The target is the Resolvase/invertase-type recombinase catalytic domain-containing protein from Chitinophagaceae.

Target sequence: MHRDQQLPDKKISMTDHIKRRAALLARCSSEANVCDQILKLKQAAAGNYHVDPDDIYGDQVGGGSAFSERAELSRLRANIENGSKQYDVVLATDPSRIARTPEGVQELVEWLEQKGVQLRFVQD

Starting minibinder sequence: MDLFLRRMFRRFMRRIFGREWKGQVVLLRVFRGYGGNFEDFFENEEEVRRDFREFLRNSYFNERQVERQMRRLERFLREFGRFYREYRRRRRQ

Backbone model:
């Protein structure tokens, strides 16, 4: 009758005091709008998540560098895949920054879930 | 596999959720959890509601947005559900 050992996950550890890590994912054709997205993401993460400068994945160049935006998403996927970065969440402003269709976004969501990573959106 | 039903599912989803891709993404994710099977999906509507809400909360910071998307899900279940039940009835005739 003393078999209730598996019940509470909440008793785990002092890591409950360590903020979870987040990656910020932004994509825009204009430099000013990329900065705006990153600012919104930083504001949403403040007080909730830890974000290092290397955890910001965004196209810092203009719209003529479409491959560089894919390069940043590719860099994020590679860092998660090879284990060099361990995130609890990926933050983006809205789904349209992730893929060209809702189906594409769902595919990324599923892939991140398989890696133990949540995808969250901060904009209404 | 019924391609017609999948096309209509997407049509209702887009019409009801509109430009709010967040709801569409979560609905697609929940539907995937039932193997993309409409019969299983509609036989488990209470679980669909629960799963949809849970995925929304995991995806959003804002409870107001969660409740808005839940209202769209209710509309989807009602309207597409009505269409689906009529479609099934006609196929048995």
């Amino acid at each position: 009758m003393h078999r209730d050992q598996q019940l509470p996950d909440k008793k785990i550890s002092m890591t409950d005091h360590i903020k979870r890590r987040a990656a910020l994912l932004a994509r825009c054709s204009s430099e000013a709008n990329v900065c705006d997205q990153i600012l919104k993401l930083k504001q949403a993460a403040a007080g909730n998540y830890h974000v290092d400068p290397d955890d910001i994945y965004g196209d810092q160049v203009g719209g003529g560098s479409a491959f560089s935006e894919r390069a940043e998403l590719s860099r994020l996927r590679a860092n998660i895949e090879n284990g060099s970065k361990q995130y609890d969440v990926v933050l983006a402003t809205d789904p349209s920054r992730i893929a060209r269709t809702p189906e594409g976004v769902q595919e990324l969501v599923e892939w991140l879930e398989q890696k133990g990573v949540q995808l969250r959106f901060v904009q209404d | 596999m019924d391609l017609f039903l999948r096309r209509m599912f997407r049509r209702f989803m887009r019409r009801i959720f509109g430009r709010e891709w967040k709801g569409q993404v979560v609905l697609l994710r929940v539907f995937r959890g039932y193997g993309g099977n409409f019969e299983d999906f509609f036989e488990n509507e209470e679980e669909v509601r629960r799963d949809f809400r849970e995925f929304l909360r995991n995806s959003y910071f804002n409870e107001r947005q969660v409740e808005r998307q839940m209202r769209r899900l209710e509309r989807f279940l009602r309207e597409f559900g009505r269409f689906y039940r009529e479609y099934r009835r006609r196929r048995r005739q």

All structures and outcomes here come from comparing computed models, and none is measured.

Trial 1. How would you describe the impact of R29Q on binding?

Prediction: Strongly negative, most likely. R29, on the binder's second helix, forms a salt bridge with target E113. Glutamine stays polar but gives up the charge. The variant cannot be placed reliably on the target, so the exact cause is uncertain.

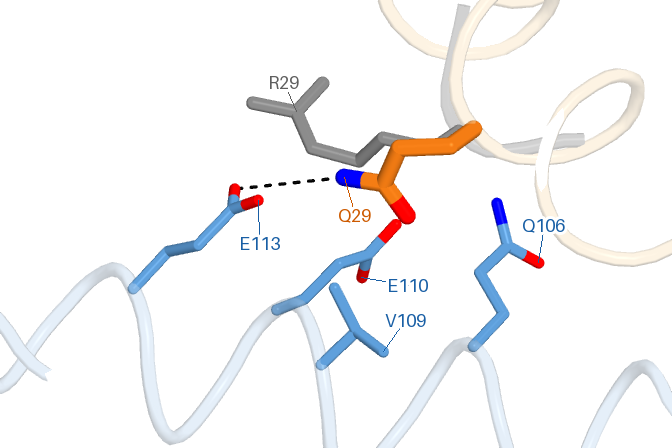
R29Q near target Q106, V109, E110 and E113, with the old side chain gray, the new one orange and target residues blue. Here and below, any dashes link polar atoms that lie close in one sampled model; the text counts only contacts that most of the models share.

Trial 2. Is the R32Y variant the better binder?

Prediction: No, much worse. R32, one turn further along the binder helix, lies against target E110 and pairs with its charge. A rigid aromatic ring may fit poorly here, though the model finds no dependable arrangement in which to check this.

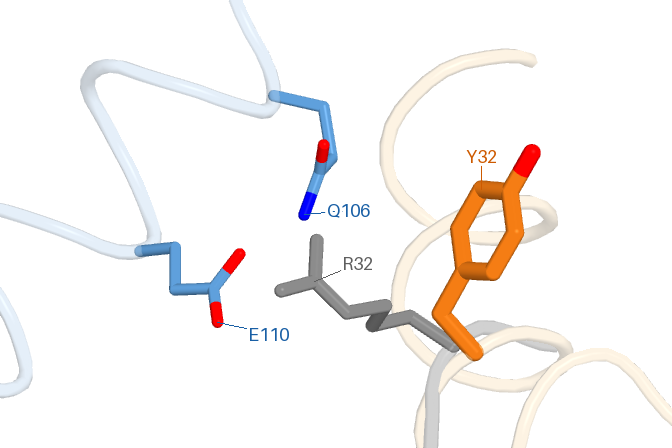
R32Y, laid onto the earlier design's pose, near target Q106 and E110.

Trial 3. What is the verdict on R64Y: tighter, looser or the same binding?

Prediction: About the same. R64, on the binder's fifth helix, only grazes target D124. Tyrosine rests against that residue and hydrogen-bonds to it, but the added contact brings no clear benefit. The starting sequence remains the working design.

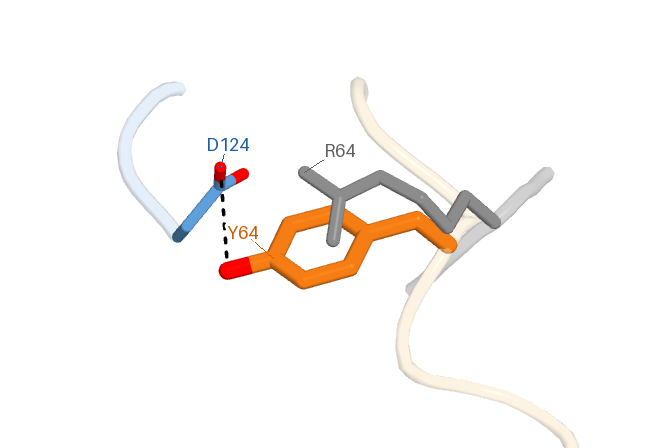
R64Y beside target D124.

Trial 4. Does Q65V disrupt the binder's association with the target?

Prediction: No, association is promoted. Glutamine at this fifth-helix position hardly reaches target D124, whereas valine packs against it. Binder R29 also gains contact with target V109. The compact nonpolar side chain may help the binder sit closer. Q65V enters the working design.

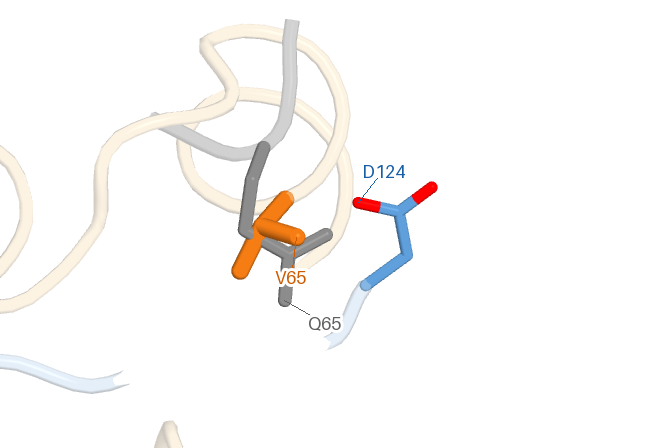
Q65V beside target D124.

Trial 5. How would you describe the impact of K22M on binding?

Prediction: Positive, most likely. In the working design, K22 on the second helix lies against target D124. Methionine instead meets target P95, V109 and F121, a hydrophobic patch that plausibly suits a flexible, uncharged chain.

Binder F61 gains contact with target A44 and a backbone hydrogen bond to F121. The improvement comes despite the loss of binder R10's salt bridge to target E103 and some packing by binder W21 and V25. K22M is carried forward.

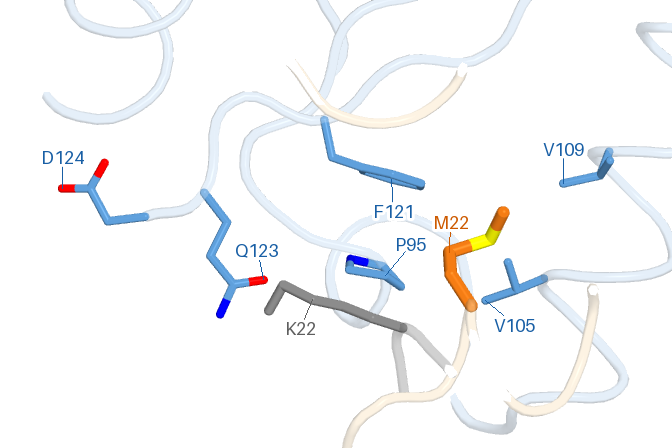
K22M among target P95, V105, V109, F121, Q123 and D124.

Trial 6. Is the R29M variant the better binder?

Prediction: No, comparable. Methionine trades the salt bridge to target E113 for packing on V109. Binder F55 also reaches both of those residues, and binder Y60 meets target Q123. The charge therefore seems replaceable when nonpolar contact compensates, which glutamine may have been unable to supply. The working design keeps R29.

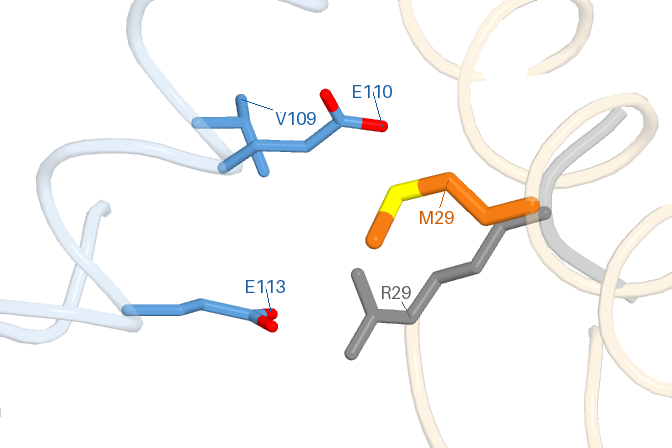
R29M near target V109, E110 and E113.

Trial 7. Does F61Y give tighter, looser or unchanged binding?

Prediction: Looser. F61, in a binder loop, nestles against target A44, L91, R120 and V122. Tyrosine keeps most of this, along with the backbone hydrogen bond to target F121, but loses A44. A new backbone bond from binder R57 to target R120 does not make up the difference. The added hydroxyl probably suits this largely nonpolar site poorly.

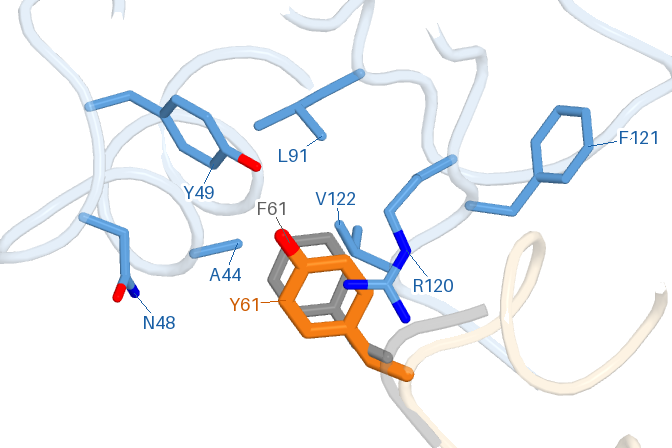
F61Y among target A44, Y49, L91, R120, F121 and V122.

Trial 8. Does S59D disrupt association with the target?

Prediction: Yes, association is weakened. S59, on the binder's fourth helix, makes a backbone-to-backbone hydrogen bond with target F121, and aspartate preserves it. The contacts do not explain the decline, although a charge may be costly so close to the target's strand.

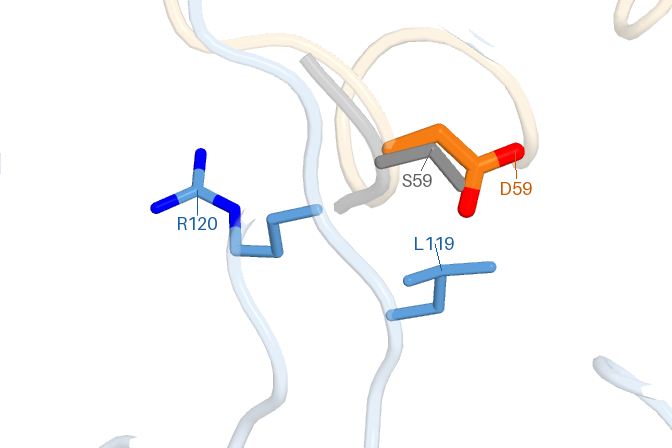
S59D near target L119 and R120.

Trial 9. How would you describe the impact of M8I/E45L on binding?

Prediction: Positive, most likely. Position 8 is on the binder's first helix and position 45 on its fourth, and neither touches the target consistently before or after. Binder Y60 and V65 both gain contact with target Q123, which suggests an indirect effect on how the binder folds or sits. Neither mutation can be credited alone, and both join the working design.

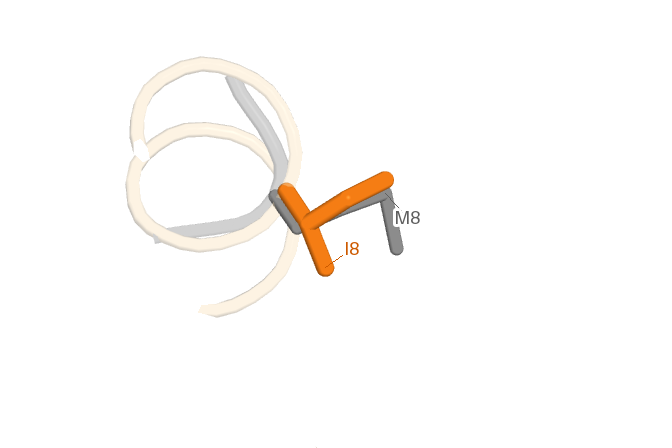
M8I, with no target residue close enough to be drawn.

Trial 10. Is the W21M/M22Y variant the better binder?

Prediction: No, worse. On the second helix, methionine at 21 touches the same target residues as tryptophan: P95, S96, R100, T101 and P102. Tyrosine at 22 keeps target P95 and F121 but loses V109, while binder V25 regains target P102. Either the smaller surface at 21 or the stiffer ring at 22 could be responsible.

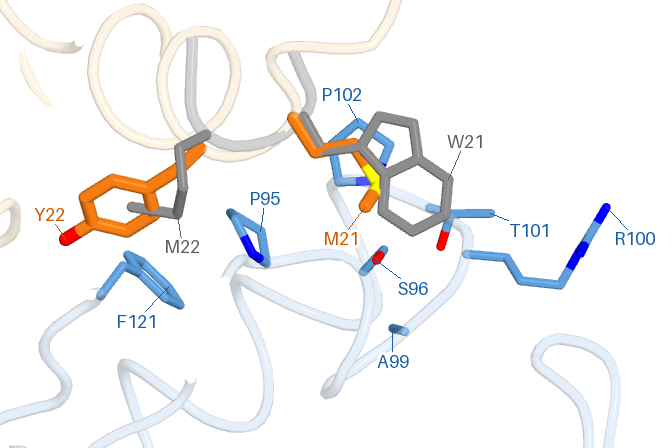
W21M/M22Y near target P95, S96, R100, T101, P102 and F121.

Trial 11. What is the verdict on M22L/R32E: tighter, looser or the same binding?

Prediction: About the same. Leucine at 22 retains only F121 of methionine's three target partners. Glutamate at 32 gives up the salt bridge to target E110, and binder Q24 leaves target P102. Tolerance of even a reversed charge suggests that this bridge matters little, while leucine may preserve enough hydrophobic character at 22. Neither mutation is kept.

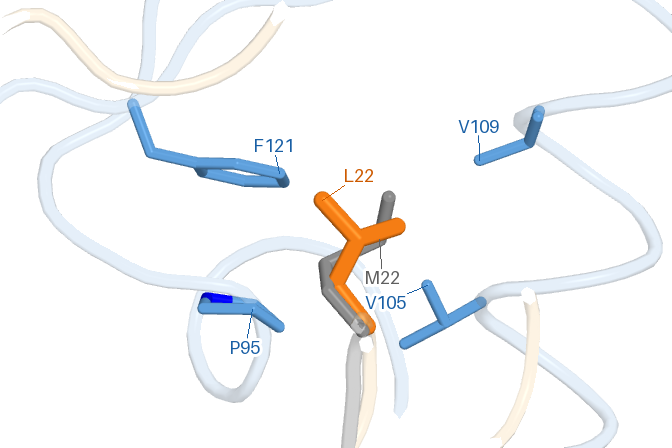
M22L near target P95, V105, V109 and F121.

Trial 12. Does N58V/N62Y disrupt association with the target?

Prediction: Yes, association is weakened. At 58, on the fourth helix, valine keeps the backbone hydrogen bonds to target Q118 and R120 and adds packing on Q118. At loop position 62, tyrosine contacts target V122 in place of D124.

Binder Y60 gains a backbone bond to target R120, and binder R64 a salt bridge to target D124. However, binder Y60 and V65 leave target Q123, and binder V25 leaves target V105. This lost packing may outweigh the gains, but the blame cannot be assigned to one mutation.

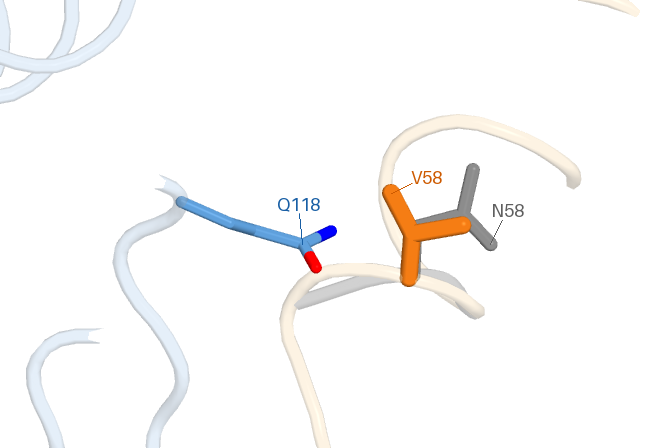
N58V beside target Q118.

Trial 13. How would you describe the impact of V25I on binding?

Prediction: Negligible, most likely. Both side chains reach from the second helix to target V105 and Q106. Binder Y60 gains a backbone bond to target R120, while binder M22 and Q24 lose target P95 and P102, respectively. The extra carbon seems to be accommodated without profit, and V25 stays.

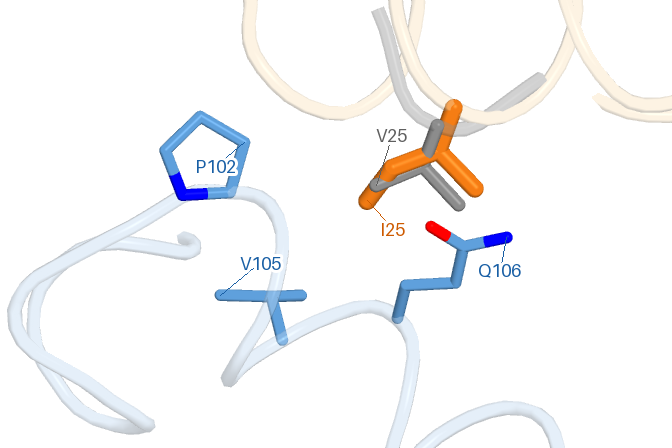
V25I near target P102, V105 and Q106.

Trial 14. Is the M22Q variant the better binder?

Prediction: No, far worse. Glutamine keeps target P95 but abandons V109 and F121, hydrogen-bonding to Q123 instead. Binder Y60 and V65 lose target Q123, and binder F61 loses target A44. Regained contacts with target P102 and E103 do not compensate. Since glutamine is close to methionine in size, polarity is the likely problem, consistent with lysine's poorer showing here.

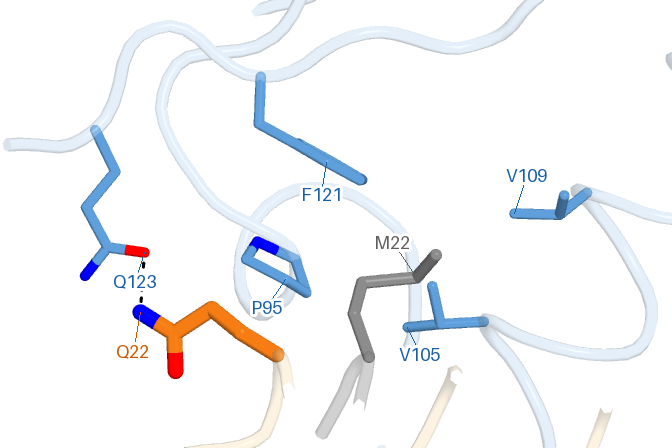
M22Q among target P95, V105, V109, F121 and Q123.

Trial 15. Does W21Y/V65Q give tighter, looser or unchanged binding?

Prediction: Looser. Tyrosine at 21 gains target V105 and a hydrogen bond to the R100 backbone, but gives up P95 and S96. Glutamine at 65 still touches target Q123 and D124 and adds a bond to the D124 backbone. Binder M22, V25 and Y60 each lose a packing contact, though Y60 gains a backbone bond to target R120.

New hydrogen bonds again seem a poor exchange for packing. Because this variant also undoes the helpful Q65V, the cost of W21Y alone is unknown.

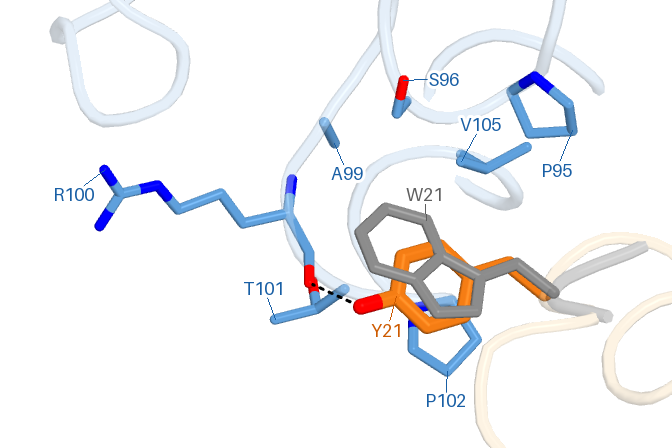
W21Y near target P95, S96, R100, T101, P102 and V105.

Trial 16. Does R32L disrupt association with the target?

Prediction: No, association is essentially unaffected. Leucine loses the salt bridge to target E110 and makes no lasting contact of its own. The bridge thus appears dispensable in the working design. The earlier setback with R32Y may reflect the ring itself, or the different design it was tried in. R32 stays.

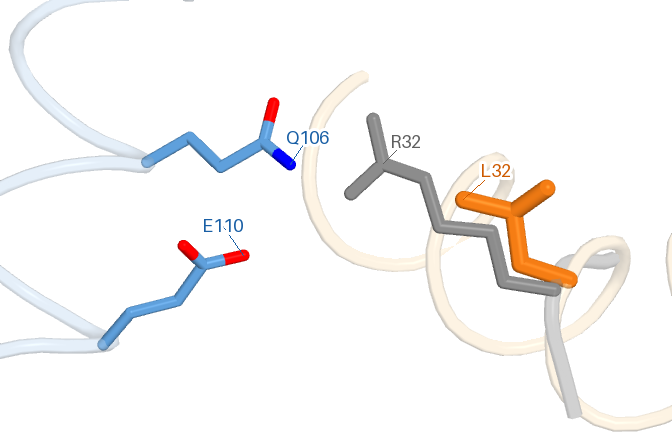
R32L near target Q106 and E110.

Trial 17. How would you describe the impact of L28V on binding?

Prediction: Negligible, most likely. In the working design, L28 on the second helix only brushes target Q106, and valine does likewise. There is apparently little contact to lose by shortening it, and the mutation is not adopted.

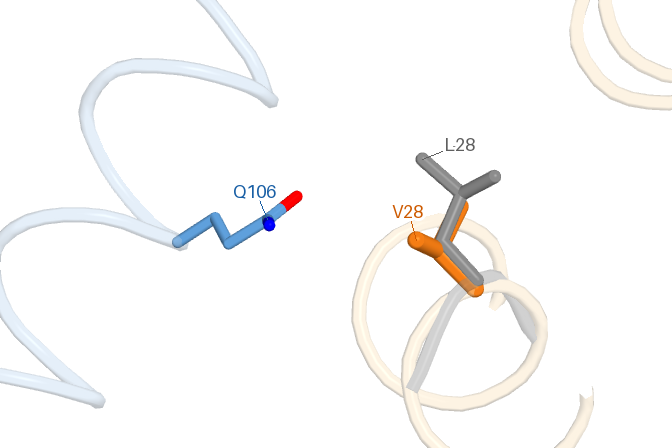
L28V beside target Q106.

Trial 18. Is the Y60H variant the better binder?

Prediction: No, much worse. Y60, in the binder's loop, lies against target F121 and Q123. Histidine's smaller, more polar ring may cover that surface poorly, but the modelled complex is too uncertain to show what replaces those contacts.

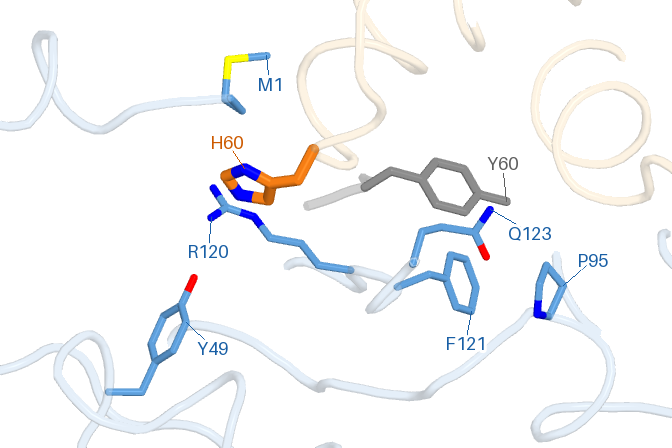
Y60H near target Y49, P95, R120, F121 and Q123.

The best design overall is the one from trial 9, carrying M8I/K22M/E45L/Q65V. It is predicted to bind far better than the start, and its interface is modelled with confidence.

Final sequence: MDLFLRRIFRRFMRRIFGREWMGQVVLLRVFRGYGGNFEDFFENLEEVRRDFREFLRNSYFNERVVERQMRRLERFLREFGRFYREYRRRRRQ

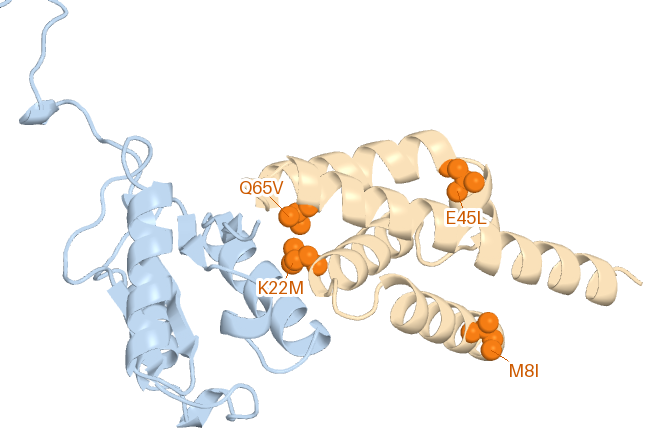
The final complex, with the target pale blue, the binder pale orange and the side chains changed from the start shown as orange spheres.

The predictions favor a binder that covers two neighboring regions of this target. In the first, the second helix places a flexible hydrophobic residue at 22, preferably methionine, against target P95, V109 and F121. Tryptophan at 21 spans target P95, S96 and R100 to P102, although it was never replaced on its own. Valine or isoleucine at 25 suits target V105 and Q106.

In the second region, binder residues 58, 59 and 61 form backbone hydrogen bonds with the target strand from Q118 to F121. Here the models prefer serine at 59, tyrosine at 60 and phenylalanine at 61, with valine at 65 against target Q123 and D124. The pair I8 and L45 appears to help from outside the interface.

Salt bridges to target E110 and E113 look optional, since leucine serves at binder position 32 and methionine at 29. The predictions argue against lysine or glutamine at 22, glutamine at 29, tyrosine at 32 or 61, aspartate at 59 and histidine at 60, and generally against giving up nonpolar packing to gain a hydrogen bond.